Target, the HTH-type transcriptional regulator IscR from the Chryseobacterium group: MFSKSCEYGIRAAIYVAKHSRNNHKVSLIEVAKHTDSPPAFMAKILQKLTKTEILSSLKGPTGGFFITEEHLNTISLLSIVLAIDGDGIFENCTLGLRRCDGQKPCPMHFNFRKIREEMRETLSNTSLKLLAEEVSDGITFLKR

Starting design, a 63-residue minibinder: NNSSKQKLMRRLVILFIIAGIFLDFSDEELDRLAEEAYEQAKSDEEFVEIFKELLREAVKERN

This is the structural model for those sequences.
């Protein structure tokens, strides 16, 4: 569905958002550990998210990465995807749909085609705050 | 209406994100569960609910 870089970026953004809601800043090492990523790889992802102003960073012993309350409410999931992968994700039909062929028939093509056509709008309408809340609630439901 | 449909689409996208990114379901597993939900569902709303329940069952089998 998403590229590996985008998957790690989404994981990182949700992790930082969760802690920012509690007024906690997180270090590169904490983010890399949480996402099960080599720190050098995660540093590259966090740089992309900071460059596009999705994340903020503060130096010093009380510093780290965080998301402002304003950005929690205004930054969209689409912004994260674009910061890491650009527009190509929507051109290659990579979101949740496989190529329909004779070995893997796609009886859901009609429904997945509609989802794909609306995917860009859905990603743009999903704030980072909403994403963090919905992911947490959804994981709890799926594990009960 | 369009607001209700948008909420439904957002729920579906979030389920794919949770399953694929956070619970490490493969695209093939997600496609199979979606196909099963489609076969049972009579509406888009029912499709999302059945897909969510199939995911929950699959998560339980992993634990």
């Amino acid at each position: 569905m998403f590229s590996k870089s985008c998957e790690y970026g989404i994981r990182a953004a949700i992790y930082v958002a969760k802690h920012s809601r509690n007024n906690h800043k997180v270090s590169l090492i904490e983010v890399a550990k949480h996402t099960d990523s080599p720190p050098a790889f995660m540093a590259k992802i966090l740089q992309k998210l900071t460059k596009t102003e999705i994340l903020s960073s503060l130096k010093g012993p009380t510093g780290g990465f965080f998301i402002t309350e304003e950005h929690l409410n205004t930054i969209s999931l689409l912004s994260i995807v674009l910061a890491i992968d650009g527009d190509g994700i929507f051109e290659n039909c990579t979101l949740g749909l496989r190529r329909c062929d004779g070995q893997k028939p796609c009886p859901m093509h009609f429904n997945f085609r509609k989802i794909r056509e609306e995917m860009r709008e859905t990603l743009s309408n999903t704030s980072l705050k909403l994403l963090a809340e919905e992911v947490s609630d959804g994981i709890t439901f799926l594990k009960r | 209406n369009n607001s209700s449909k948008q909420k439904l689409m957002r729920r579906l996208v979030i389920l794919f994100i949770i399953a694929g990114i956070f619970l490490d379901f493969s695209d093939e597993e997600l496609d199979r569960l979606a196909e099963e939900a489609y076969e049972q569902a009579k509406s888009d709303e029912e499709f999302v609910e059945i897909f969510k329940e199939l995911l929950r069952e699959a998560v339980k089998e992993r634990n």

The site was a largely helical surface, with nonpolar target residues such as F2, I14, M119, V135 and I139 among charged ones such as R11 and E134. The binder laid helix 1 along it, while helix 2 reached target P107 and helix 3 met the target's C-terminal end. All structures and binding effects here were computed, and none was measured.

## Variant 1: E35→R

Binder E35, in helix 2, only grazed target P107 and M108. Predicted binding improved, and the mutation was kept. R35 made no lasting contact with the target, so the contacts did not explain the gain.

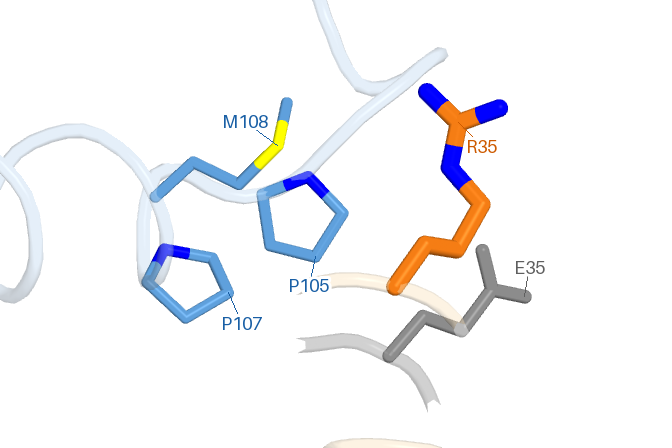
E35→R near target P105, P107 and M108, with the old side chain gray, the new one orange and target residues blue. Throughout, dashed lines are the polar contacts of just the one model drawn; some don't hold up in repeat predictions, and the text doesn't count them.

## Variant 2: K7→R

Binder K7, in helix 1, had no stable target contact. Predicted binding was unchanged, and the best design so far stood. Arginine kept the charge and likewise found no partner.

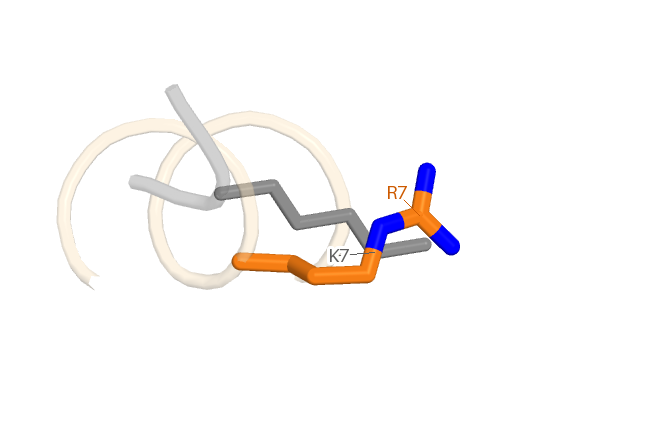
K7→R, with no target residue close enough to draw.

## Variant 3: K52→G

In helix 3, binder K52 rested against target F141. Removing its side chain left predicted binding unchanged, and lysine stayed. G52 just brushed F141 and L142, while binder K5 gained a salt bridge to target E118 and binder R56 a hydrogen bond to the F141 backbone. The lysine's packing seemed dispensable.

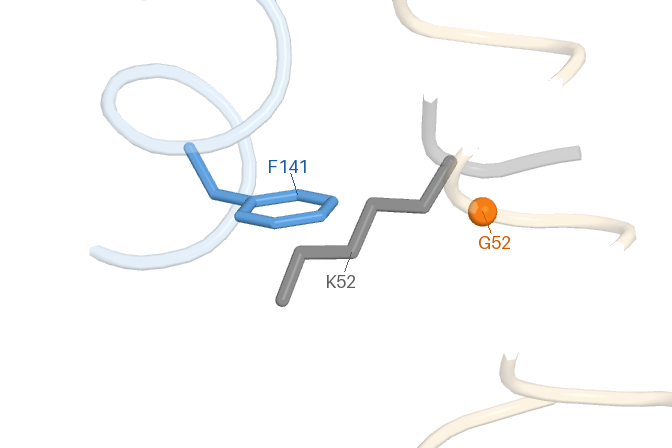
K52→G beside target F141.

## Variant 4: R10→Y + E53→V

Binder R10, in helix 1, lay across target T122, T126 and L130, while E53 in helix 3 skimmed target F141. The pair reduced predicted binding and was dropped. Y10 packed against T122 and E134, and V53 made no lasting contact. Binder Q6 also lost its hydrogen bond to target E121, so helix 1 may have sat less well.

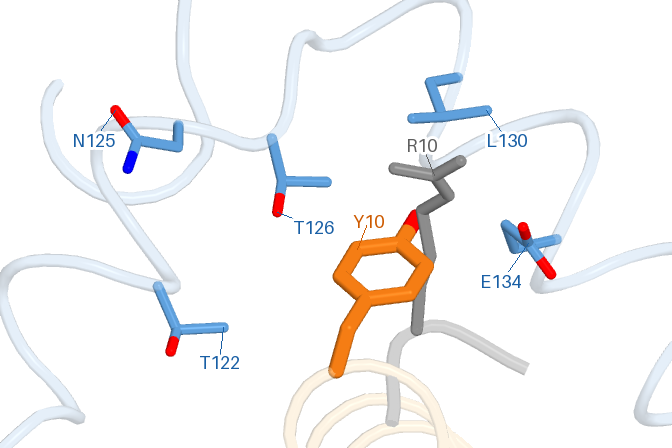
R10→Y with target T122, N125, T126, L130 and E134.

## Variant 5: M9→Q

Binder M9, in helix 1, lightly touched target E118 and T122. Predicted binding did not change, and methionine remained. Q9 hydrogen-bonded to E118, but an exposed bond competes with water, which may explain the lack of benefit.

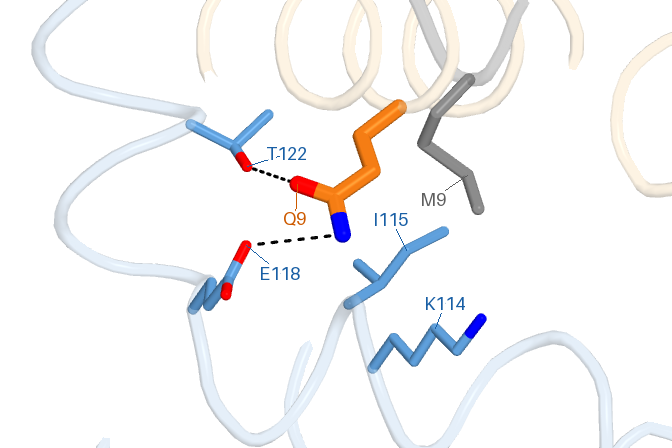
M9→Q with target K114, I115, E118 and T122.

## Variant 6: N1→S + K7→R + R56→F

Binder N1 and K7 had no regular partners. R56, in helix 3, packed against target F141, L142 and R144 and hydrogen-bonded to the R144 backbone. Together the mutations improved predicted binding, and all three were carried forward.

S1 and R7 stayed clear of the target, while F56 lay against L142 and R144. A ring suits a leucine neighbor and avoids pairing two positive charges. That was a plausible reason, although R56→F was never tested alone.

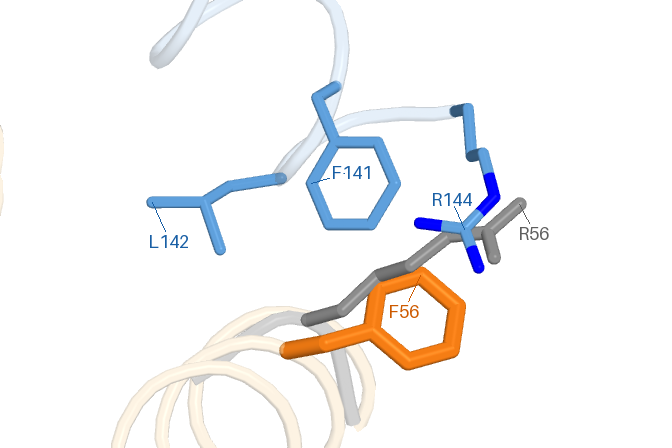
R56→F with target F141, L142 and R144.

## Variant 7: A34→G

Binder A34, in helix 2, made glancing contact with target P107. With predicted binding unchanged, glycine was not adopted. G34 grazed target F110 instead, and binder Y38 packed there too. The alanine's methyl group apparently contributed little.

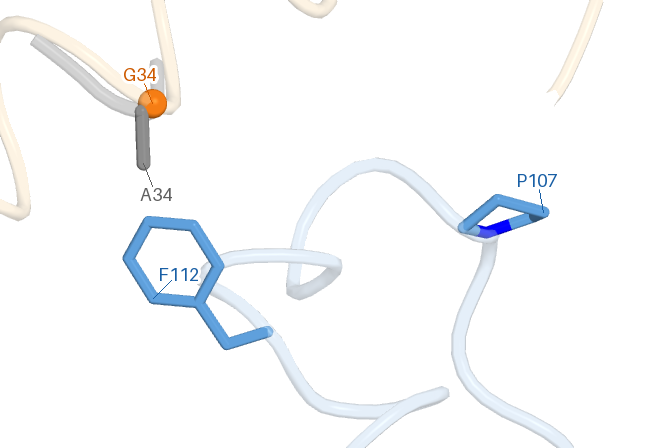
A34→G near target P107 and F112.

## Variant 8: M9→L + F22→P + F56→Q

Binder M9 now rested on target T122, and F56 on L142 and R144. Binder F22, late in helix 1, sat among target R11, I14, V135 and I139. Predicted binding was greatly reduced, and the variant was discarded. No reliable complex emerged. Proline removes the aromatic ring and can disrupt a helix, making it a suspect among the three.

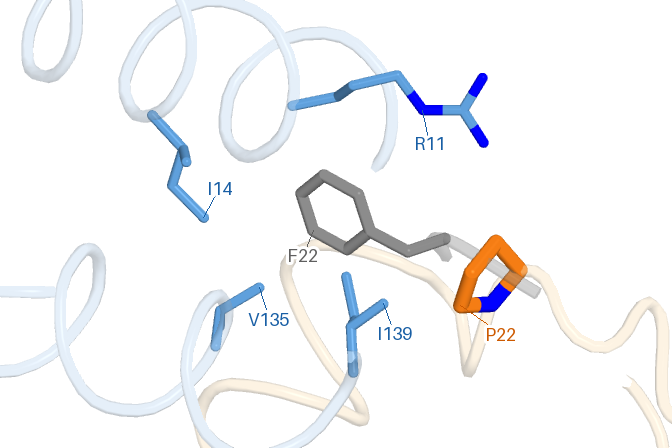
F22→P overlaid on the earlier design's pose, with target R11, I14, V135 and I139.

## Variant 9: R10→E + F22→W + F47→Y

Binder R10 covered target T122, T126 and L130, F22 occupied its pocket by target V135 and I139, and F47 in helix 3 met target M108. This set sharply reduced predicted binding and was rejected. The binder's placement was uncertain. Tryptophan may have been too bulky, or glutamate unwelcome near target E134.

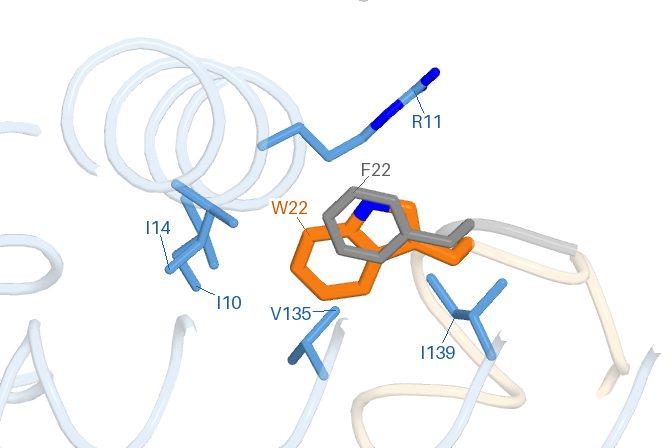
F22→W with target I10, R11, I14, V135 and I139.

## Variant 10: R10→S + Y38→Q

Binder R10 spanned target T122, T126 and L130, and Y38 in helix 2 leaned on target P107. Predicted binding was reduced, so neither mutation stayed. S10 hydrogen-bonded to T126, while Q38 only skimmed P107, M108 and F110. The new bond probably could not repay the packing lost by two large side chains.

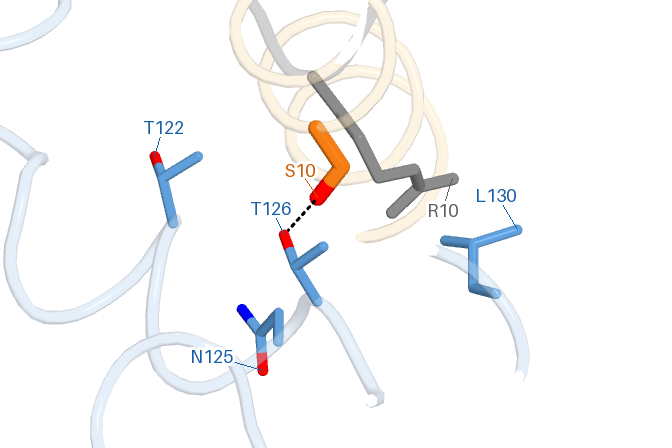
R10→S with target T122, N125, T126 and L130.

## Variant 11: I18→Y

Binder I18, in helix 1, nestled against target V135, G138 and I139. This single mutation greatly reduced predicted binding, and isoleucine was retained. The variant had no dependable pose. Glycine leaves a shallow hollow on a helix, and this one probably fitted isoleucine but not a long ring with a polar tip.

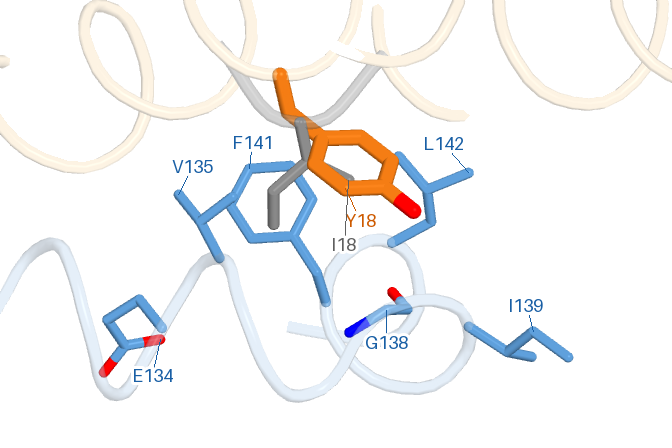
I18→Y with target E134, V135, G138, I139, F141 and L142.

## Variant 12: L12→R + F22→R + F56→W

Binder L12, in helix 1, brushed target M108. Binder F22 lay against target R11 and three nonpolar residues, and F56 against L142 and R144. Predicted binding was far lower, and the set was dropped. No trustworthy pose was found. R22 would bring positive charge into a greasy pocket beside another arginine, though the other mutations may have contributed.

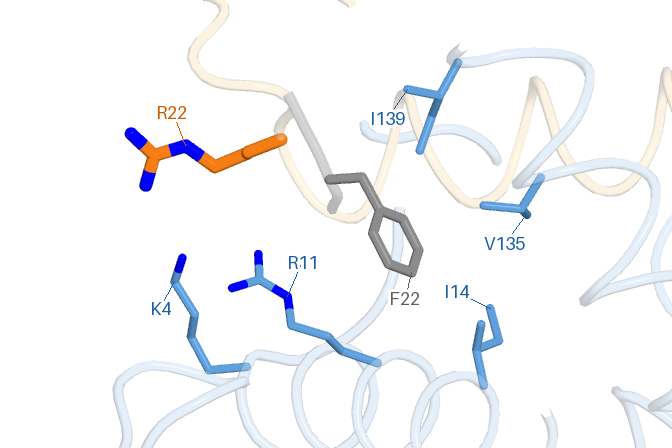
F22→R overlaid on the earlier design's pose, with target K4, R11, I14, V135 and I139.

## Variant 13: M9→F + R10→F + D31→N

Binder M9 and R10 shared target T122, with R10 extending to T126 and L130. Binder D31, in helix 2, had no stable partner. The combination reduced predicted binding and was not kept. F9 packed against target I115 and E118, F10 added E134 to the arginine's contacts, and N31 grazed G96. Two nonpolar rings may have been poor company for those glutamates.

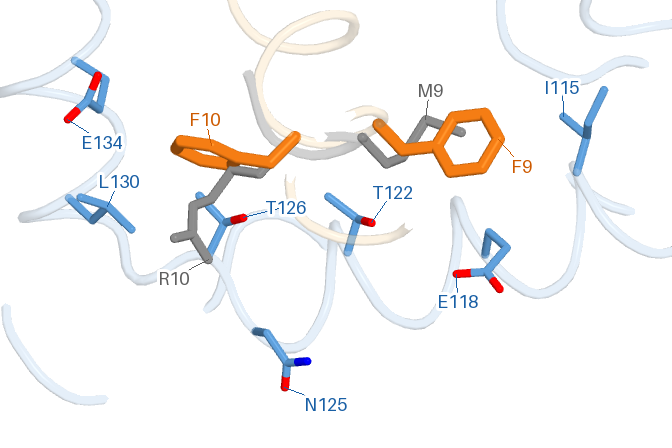
R10→F and M9→F with target I115, E118, T122, N125, T126, L130 and E134.

## Variant 14: L23→R + Y38→R + D44→T

Binder L23, ending helix 1, lightly touched target L142 and K143. Binder Y38 rested on target P107, and D44 in helix 3 had no lasting contact. Predicted binding was steeply reduced, and all three were discarded. Without a reliable pose the cause stayed unclear, though R23 might have repelled K143.

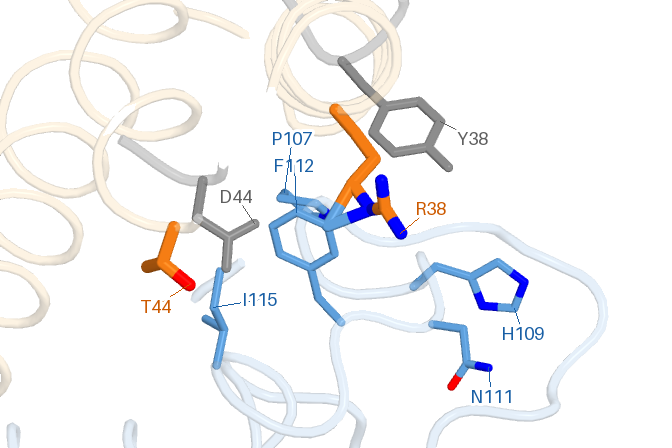
Y38→R and D44→T with target P107, H109, N111, F112 and I115.

## Variant 15: L12→F + L23→E + F47→Y

Binder L12 skimmed target M108, F47 packed against it, and L23 skimmed target L142 and K143. Predicted binding was reduced, leaving the best design so far in place. F12 packed on M108 and E23 formed a salt bridge with K143, but Y47 only brushed L97 and P107. Making two nonpolar positions more polar may have outweighed the new contacts.

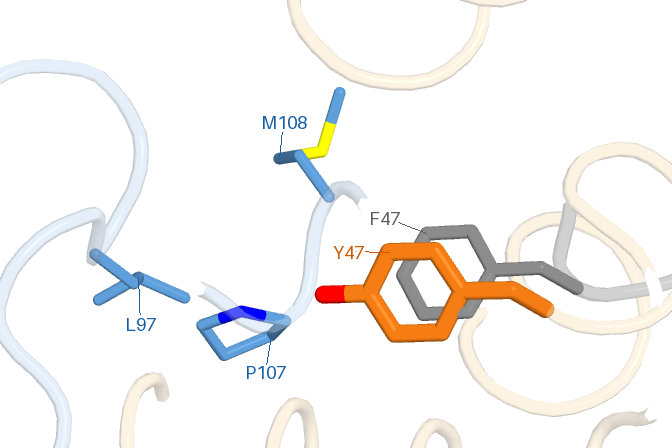
F47→Y with target L97, P107 and M108.

## Variant 16: M9→I + I18→L + D24→G

Binder M9 touched target T122, and I18 sat against V135, G138 and I139. In the following loop, binder D24 formed a salt bridge with target R11. The trio greatly reduced predicted binding and was set aside. The complex could not be modelled with confidence. Losing the salt bridge or altering the branching at position 18 could each have mattered.

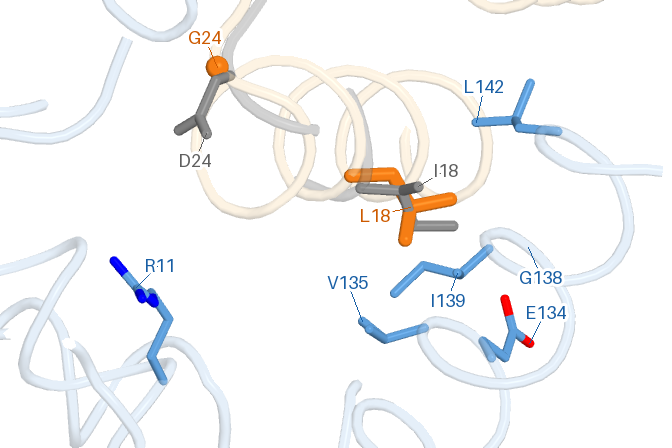
I18→L and D24→G with target R11, E134, V135, G138, I139 and L142.

## Variant 17: I21→M + F22→Y

Binder I21, in helix 1, packed against target E7, I10 and R11, with a backbone hydrogen bond to R11. Neighboring F22 contacted target R11, I14, V135 and I139. Predicted binding improved, and the pair entered the best design so far.

M21 lacked that hydrogen bond but added target F2 to its packing partners, while Y22 kept all of phenylalanine's contacts. Flexible methionine may have filled the surface better, and tyrosine's hydroxyl may have suited the pocket's charged rim. Neither was tested separately.

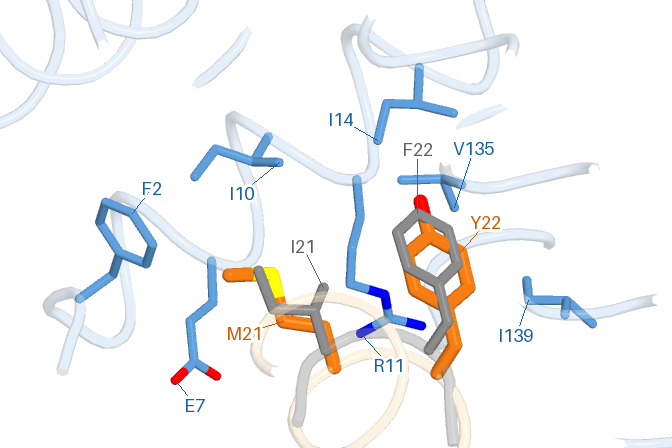
I21→M and F22→Y with target F2, E7, I10, R11, I14, V135 and I139.

## Variant 18: R10→Q + F16→Y + Y38→R

In helix 1, binder R10 lay on target T126 and L130, and F16 on target M1. Binder Y38 no longer had a stable contact. Predicted binding was unchanged, and the mutations were not adopted.

Q10 packed against T122 and hydrogen-bonded to T126, and Y16 stayed on M1. R38 packed against target H109 and hydrogen-bonded to the P107 backbone. Losses elsewhere, including binder Q6's bond to target E121, may have offset these additions.

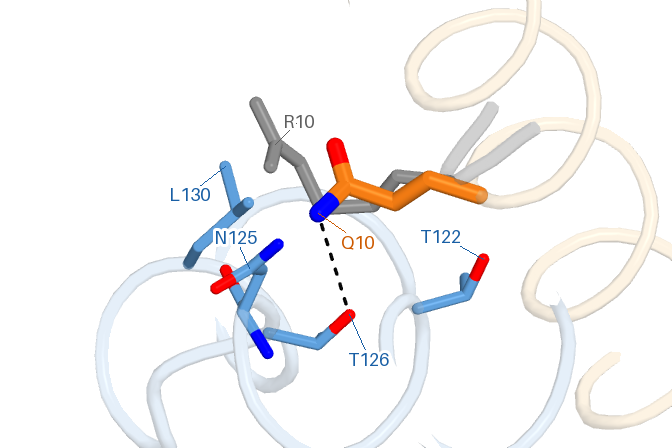
R10→Q with target T122, N125, T126 and L130.

## What the predictions favor

The best design overall was variant 17: SNSSKQRLMRRLVILFIIAGMYLDFSDEELDRLAREAYEQAKSDEEFVEIFKELLFEAVKERN

It carried N1→S + K7→R + I21→M + F22→Y + E35→R + R56→F. Its predicted binding was greatly improved over the start, with a confidently modelled interface.

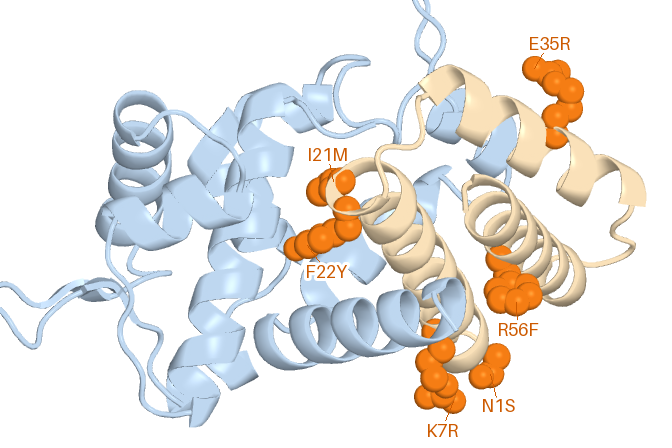
The final complex, with the target pale blue, the binder pale orange and side chains that differ from the start as orange spheres.

The predictions favored a closely fitted, largely nonpolar face on binder helix 1. That meant isoleucine at 18 against target V135, G138 and I139, and methionine at 21 paired with a ring the size of tyrosine at 22, around target R11. Binder V13 and I17, never varied, extended this face to target M119 and F2.

At binder position 10, beside the target's threonines, long polar side chains fared best: arginine, or glutamine in one combination. The favored design also had phenylalanine at 56, against target L142 and R144, and arginine at 35, for reasons the contacts left unexplained.

The clearest thing to avoid was tyrosine at 18. Proline, tryptophan or arginine at 22, and rings, serine or glutamate at 10, also accompanied reduced predicted binding, though always alongside other mutations. An extra hydrogen bond or salt bridge at the edge was no guarantee of a predicted gain.